The target was the ParE-like toxin of a type II ParDE toxin-antitoxin system from Betaproteobacteria.

Target sequence: MKRVRFHEAARDELIHEVLYYKSISAALGERFMAAVEQAVQLAAEFPAMGSPYRHGTRRCFPRKFPFSVVYVEREDEIHVLALAPDSRKPGYWRARRNDG

Starting minibinder: MSKIEKVAEKAMKDLGLSKEEGMALAKYILYSGFVPKPLAEEKEEITDEQFEKGQKLMERYKKSPKMKKVMDFYAKLFN

Structure prediction before any mutation:
Amino acid sequence: MKRVRFHEAARDELIHEVLYYKSISAALGERFMAAVEQAVQLAAEFPAMGSPYRHGTRRCFPRKFPFSVVYVEREDEIHVLALAPDSRKPGYWRARRNDG
Amino acid sequence: MSKIEKVAEKAMKDLGLSKEEGMALAKYILYSGFVPKPLAEEKEEITDEQFEKGQKLMERYKKSPKMKKVMDFYAKLFN
Repeated sequence: MKRVRFHEAARDELIHEVLYYKSISAALGERFMAAVEQAVQLAAEFPAMGSPYRHGTRRCFPRKFPFSVVYVEREDEIHVLALAPDSRKPGYWRARRNDG
Repeated sequence: MSKIEKVAEKAMKDLGLSKEEGMALAKYILYSGFVPKPLAEEKEEITDEQFEKGQKLMERYKKSPKMKKVMDFYAKLFN
């Protein structure tokens, strides 16, 4: 199982969305966190399984939530670039693959 | 035969699962986030019972080389 690393901006996205769902109810926040964790853990176990996506990335989908976990497989980790809402423009996270 | 049914049969063959278990695992993989929701091909939703069963099967077998074969087969059909 590969190590998981969140890009700083992806971590910020996760925190903001967890807080949003927790503001609706503690149970919904917990379900959101669990859905993201499950998707990320499966991607870490099977990195090649995520759907090929833009700019050489792959994505997986937390169950029952309108988000994509956008990641790249690296030699010793998966690098989560975004927790992308379905409503945002595809590829807004493109620069996160590198310092450019 | 649907892509989900093909994955279920692969799981039954390789992991020795029942038909119910193979289908639960195949649906779990699909709905656990590896592909966009396939509205055009799969019209059935996964029940919470199937999801839980599939999740437990994944945890039980995820380190098995046979599970890797099932997952590789899945990837060829859906990616």

All structures and outcomes here were computed, so they are plausible predictions that no measurement has checked.

The first design carried Y31W, and the modelled interface was essentially unchanged. This enlarged an aromatic side chain in the binder's second helix, but the binder could not be placed reliably on the target with either ring. The starting sequence remained the best design so far.

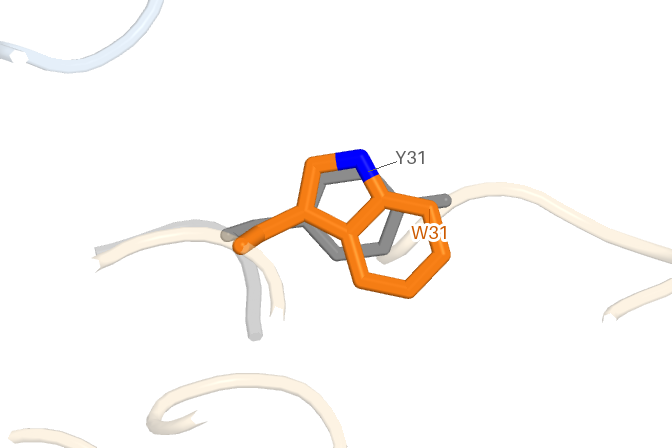
Y31W is shown with the old side chain in gray and the new in orange, with no target residue (blue in the close-ups) near enough to draw. Here and below, any dashes link polar atoms that lie close in one sampled model; the text goes by what most predictions agree on, which may be fewer bonds.

M71L, in the fourth helix, was predicted to impair binding. Leucine is hydrophobic like methionine, though branched and less flexible. Neither version had a dependable position on the target, so contacts could not explain the loss.

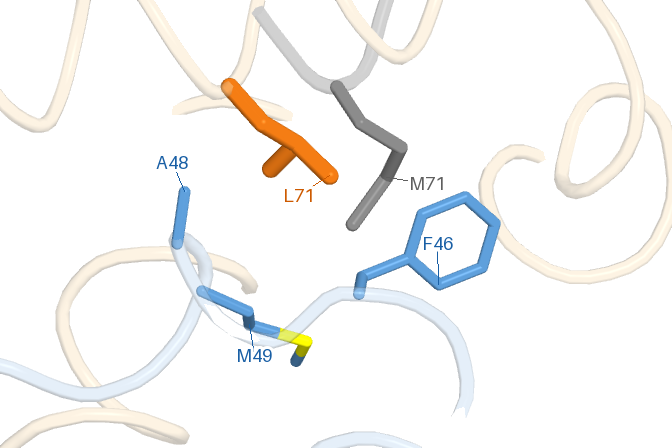
M71L is shown beside the target's Phe46, Ala48 and Met49.

With Y28Q, the modelled interface also deteriorated relative to the start. An aromatic ring in the second helix gave way to a polar amide, but the docking stayed uncertain and the cause unclear.

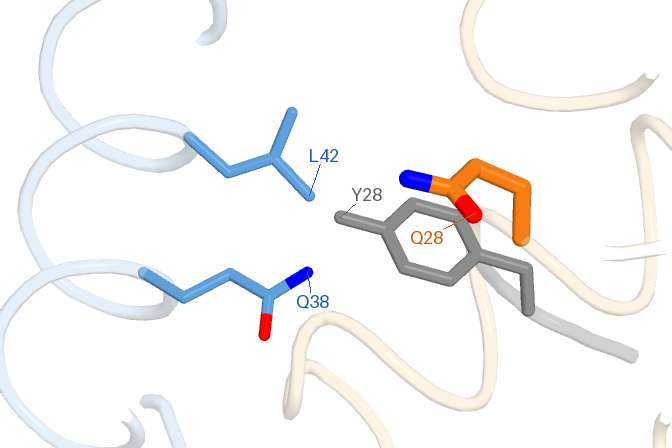
Y28Q appears with target residues Gln38 and Leu42.

P36T made little difference to predicted binding. Threonine allows more backbone freedom than proline, yet this loop replacement left the binder's placement unresolved, and the proline stayed.

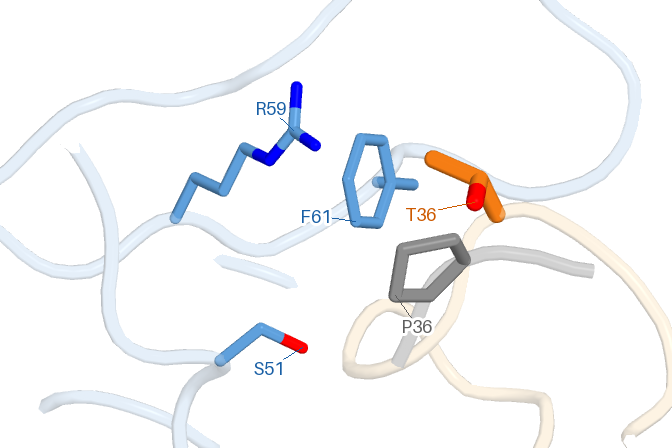
P36T is drawn near the target's Ser51, Arg59 and Phe61.

Q55S, in the third helix, left the modelled interface about level with the start. This design could be placed on the target, but the binder's Ser55 only grazed the target's Gln38, and the replacement was not kept.

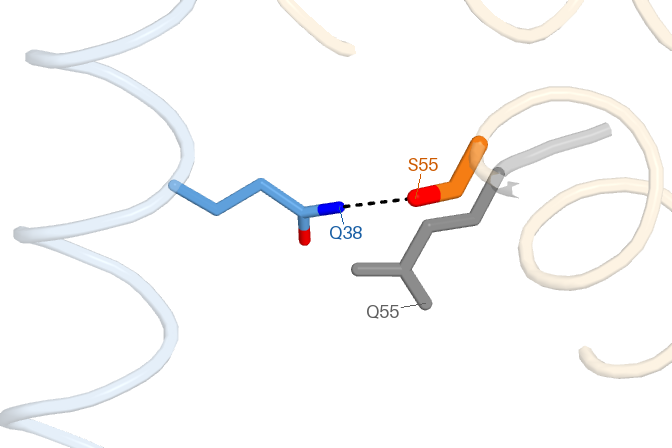
Q55S is shown with the target's Gln38.

D48I was predicted to impair binding. It exchanged a negative charge in the third helix for a branched hydrocarbon, with no trustworthy contacts before or after to show why that mattered. The starting sequence was still the best design so far.

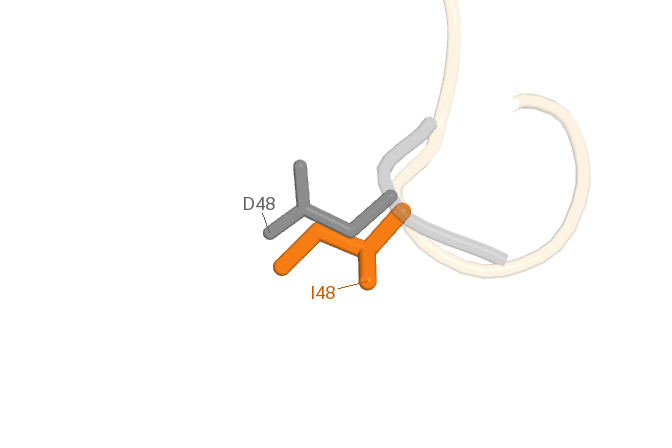
D48I is shown with the old binder laid onto the new pose and no target residue close enough to draw.

With S32H, the modelled interface improved greatly. Where the serine version had no settled position, this design docked in a defined way. From the second helix, the binder's His32 rested against the target's Leu42 and Met49, while both its backbone and its side chain hydrogen-bonded to the backbone of the target's Phe61. Histidine offers a flat face for hydrophobic neighbours and nitrogens for polar partners, a combination that serine lacks and that probably anchored the binder. This became the best design so far.

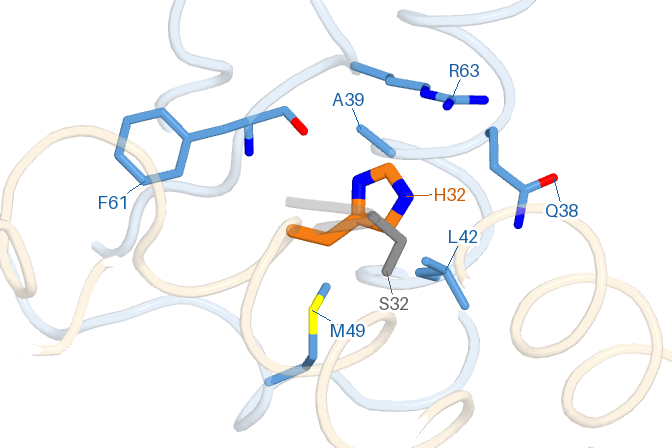
S32H is shown among the target's Gln38, Ala39, Leu42, Met49, Phe61 and Arg63.

Added to that design, N79Y was predicted to impair binding. At the binder's C-terminus, Asn79 had lain against the target's Pro52 and hydrogen-bonded to its Arg58 and the backbone of its Ala48. Tyrosine still touched Pro52, spread over the target's Gly50 and Ser51, and bonded instead to Ser51 and the backbone at Met49 and Ser51. Meanwhile, the binder's Phe34 lost contact with that serine. The new interactions apparently did not repay those given up, and asparagine was retained.

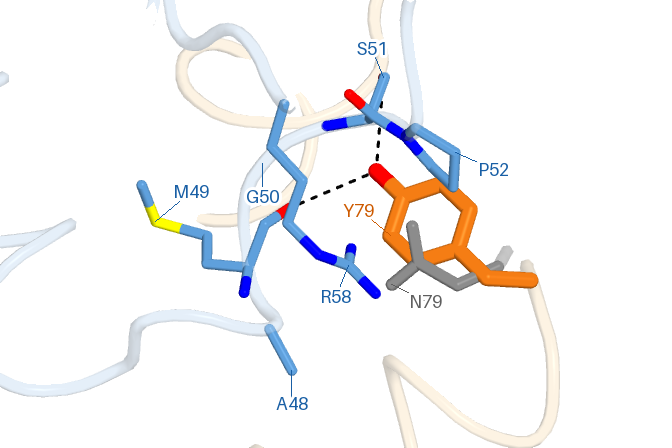
N79Y appears with the target's Ala48, Met49, Gly50, Ser51, Pro52 and Arg58.

The modelled interface deteriorated sharply with Y74F. In the fourth helix, the binder's Tyr74 had leaned on the target's Met49 and hydrogen-bonded to its backbone. Phenylalanine lacks only the hydroxyl, yet the binder could no longer be placed reliably, suggesting that this bond helped hold the whole arrangement in register. Tyrosine stayed.

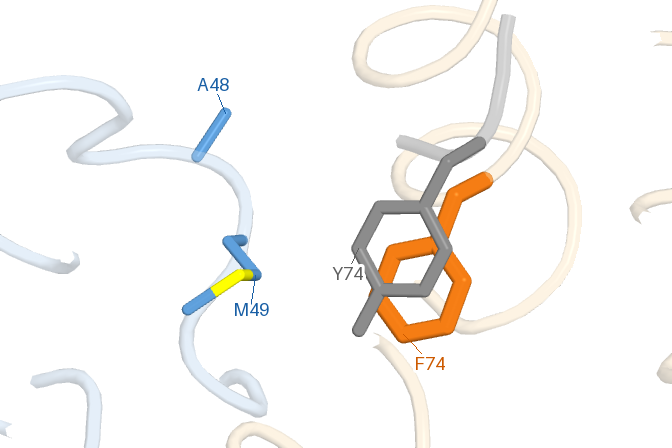
Y74F is drawn beside the target's Ala48 and Met49.

F51E was predicted to impair binding severely. The binder's Phe51, in the third helix, had lain against the target's Arg63, and with glutamate the docking became uncertain. An acid might seem a natural partner for arginine, but arginine also presents a flat surface and a hydrocarbon stem, which here seemed to suit a ring better. The replacement was dropped.

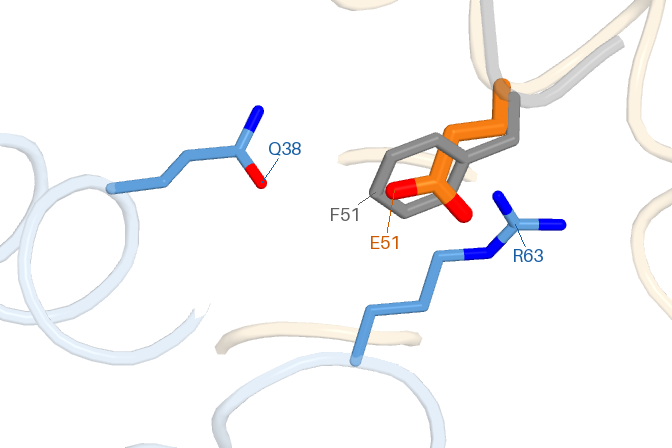
F51E is shown with target residues Gln38 and Arg63.

K37E left predicted binding about where it was. Neither lysine nor glutamate at this binder loop position made a lasting contact with the target, which may be why reversing the charge mattered so little. The best design so far still carried S32H alone.

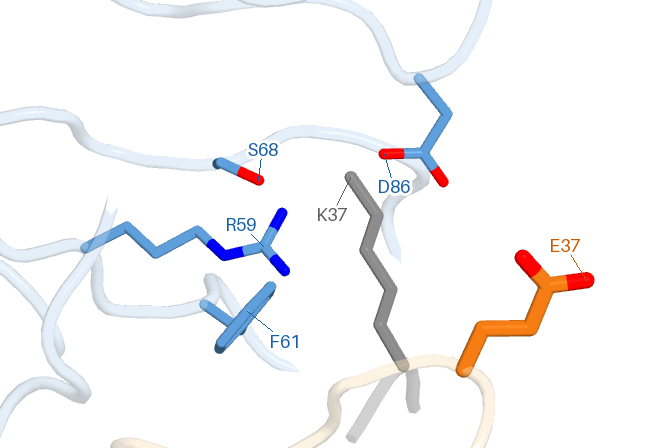
K37E appears near the target's Arg59, Phe61, Ser68 and Asp86.

V35R, in the same loop, was predicted to improve binding. The binder's Val35 had only brushed the target's Phe61. Arginine lay against that ring, hydrogen-bonded to the backbone of the target's Phe67 and formed a salt bridge with its Asp86. The longer side chain probably helped by covering the aromatic surface while bringing a positive tip to polar partners. V35R joined S32H in the best design so far.

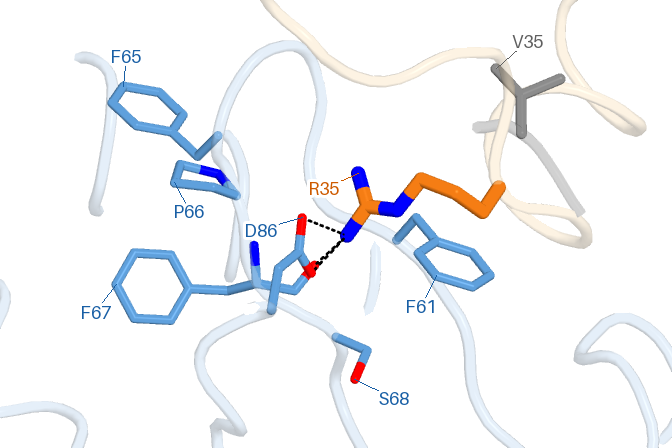
V35R is shown among target residues including Phe61, Phe67 and Asp86.

Y74F was then tried on this new background, and the modelled interface deteriorated. This time the binder stayed docked: its Phe74 still met the target's Met49, and its Ala75 gained contact with the target's Ala48. The hydrogen bond to the Met49 backbone was gone, however, which again pointed to the value of the hydroxyl. The binder's Arg35 may have cushioned the loss, but tyrosine was kept.

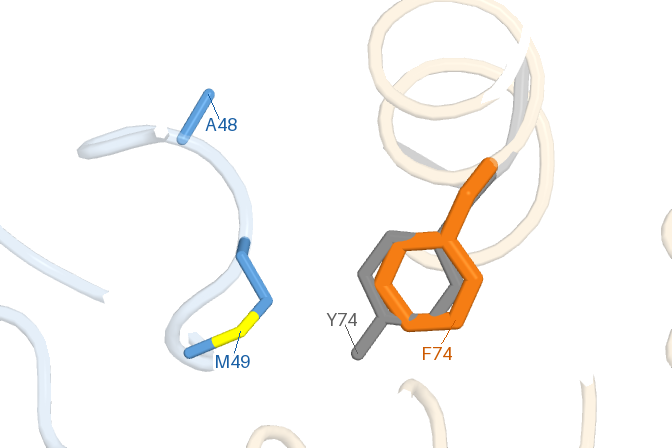
Y74F appears with target residues Ala48 and Met49.

With F51H, predicted binding held roughly steady. Histidine lay against the target's Arg63 as phenylalanine had, consistent with a preference for a ring there. The binder's His32 also rearranged its contacts, regaining a side-chain bond to the target's Phe61 backbone and touching Arg63 while leaving the target's Ala39. These exchanges brought no clear advantage, and the replacement was not carried forward.

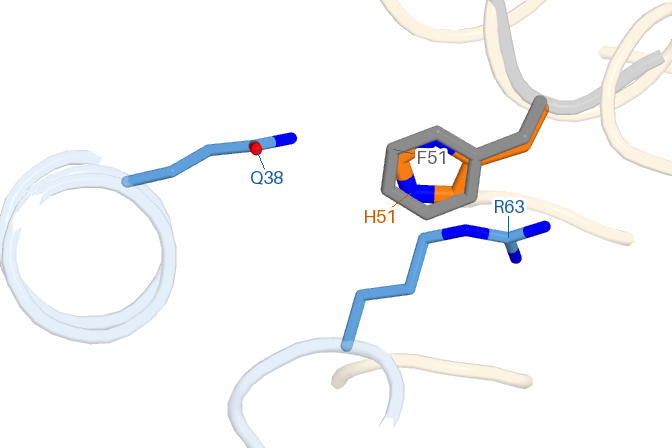
F51H is drawn beside the target's Gln38 and Arg63.

The modelled interface improved with F51W. Tryptophan preserved the contact with the target's Arg63 and also reached its Gln38, both touching it and hydrogen-bonding to it. The backbone of the binder's Ile46 gained a bond to Arg63, although the binder's Tyr31 parted from that arginine and its Tyr28 from the target's Leu42. The broad indole, with its hydrogen-bond donor, seemed to bridge a span that the smaller rings did not. The best design so far now carried S32H+V35R+F51W.

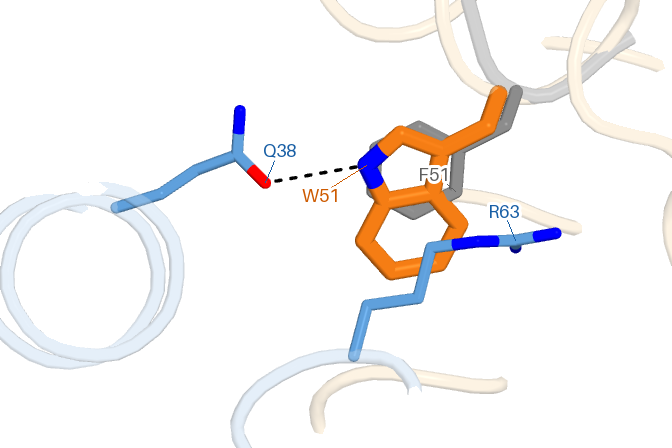
F51W is shown with the target's Gln38 and Arg63.

H32Y was predicted to impair binding. Tyrosine kept histidine's contacts with the target's Ala39, Leu42 and Met49, and the backbone pairing with its Phe61, but no longer touched its Gln38. The binder's Tyr28 traded packing against Gln38 for Leu42, its Trp51 lost the hydrogen bond to Gln38, and its Ile46 lost the backbone bond to the target's Arg63. The longer ring probably disturbed the fit of its neighbours, and histidine was retained.

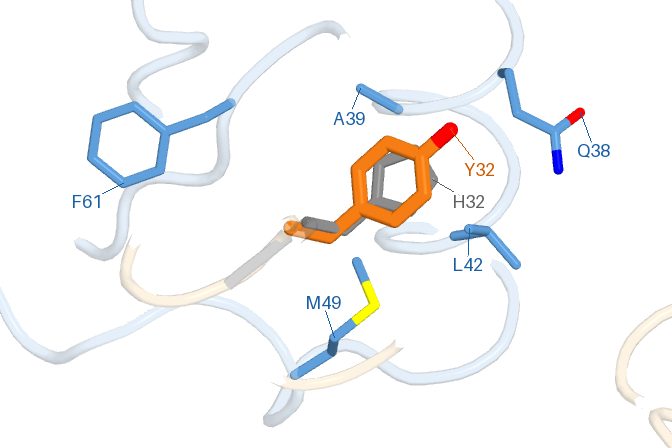
H32Y appears among the target's Gln38, Ala39, Leu42, Met49 and Phe61.

Q55S came up again, and the modelled interface scarcely changed. The binder's Gln55 had hydrogen-bonded to the target's Gln38, and serine did the same, so either polar side chain seemed adequate. Glutamine stayed.

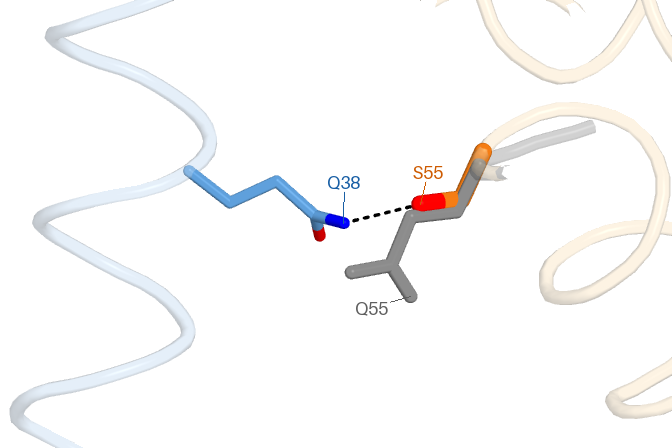
Q55S is drawn next to the target's Gln38.

I46S had no appreciable effect on predicted binding. This binder loop residue bonded to the target's Arg63 through its backbone, which serine could supply as well as isoleucine. The binder's Thr47 added a backbone bond to Arg63 and its Tyr28 regained the target's Leu42, but without a net benefit, and the replacement was not kept.

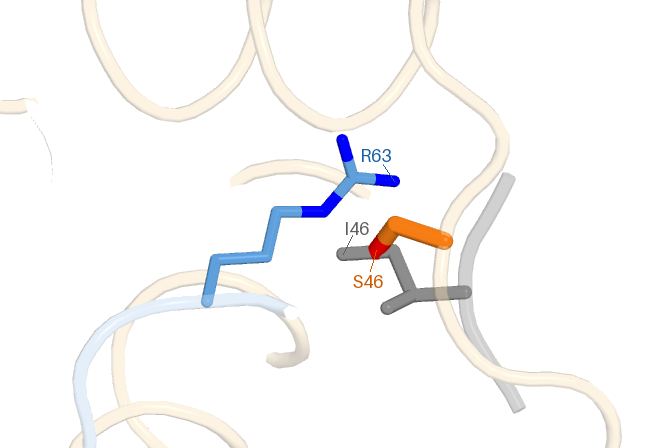
I46S is shown beside the target's Arg63.

The best design overall was S32H+V35R+F51W, with a confidently modelled interface and greatly improved predicted binding compared with the start.

Final sequence: MSKIEKVAEKAMKDLGLSKEEGMALAKYILYHGFRPKPLAEEKEEITDEQWEKGQKLMERYKKSPKMKKVMDFYAKLFN

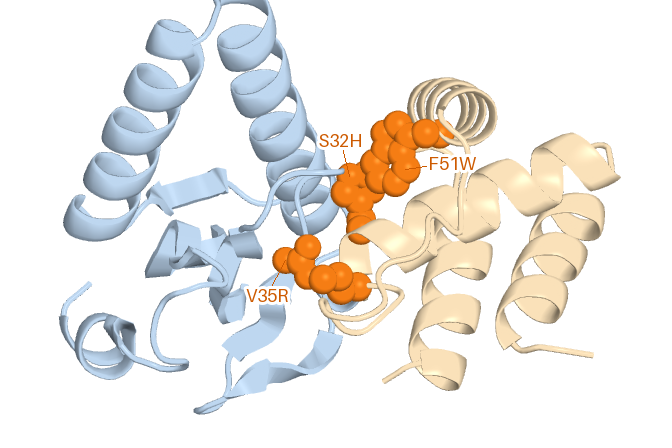
The whole final complex is shown with the target in pale blue, the binder in pale orange and the side chains of S32H+V35R+F51W as orange spheres.

Taken together, the predictions favored side chains that combined close packing with a polar bond. At binder position 32 that meant a compact histidine against the target's Leu42 and Met49, with its backbone paired to Phe61. At 35 it meant a long, positive arginine reaching across the target's Phe61 to Asp86. At 51 it meant a ring against the target's Arg63, preferably tryptophan, which also engaged Gln38. They further favored keeping the binder's Tyr74 and Asn79, both bonded to the target's backbone.

Around these positions, the final model placed the binder's Met58, Met67 and Met71 against the target's hydrophobic Phe46, and the binder's Tyr28 against Gln38. The binder's Asp48 paired with the target's Arg63 and Lys64, and the binder's Lys63 with the target's Glu45. Evidence for these was thinner, since they were either never varied or varied only before the binder had a defined position.

The replacements tried at binder positions 37, 46 and 55 were tolerated. The predictions argued against serine or tyrosine at 32, glutamate at 51, removing the hydroxyl at 74 and a bulky tyrosine at 79, and, on the starting sequence, against Y28Q, D48I and M71L.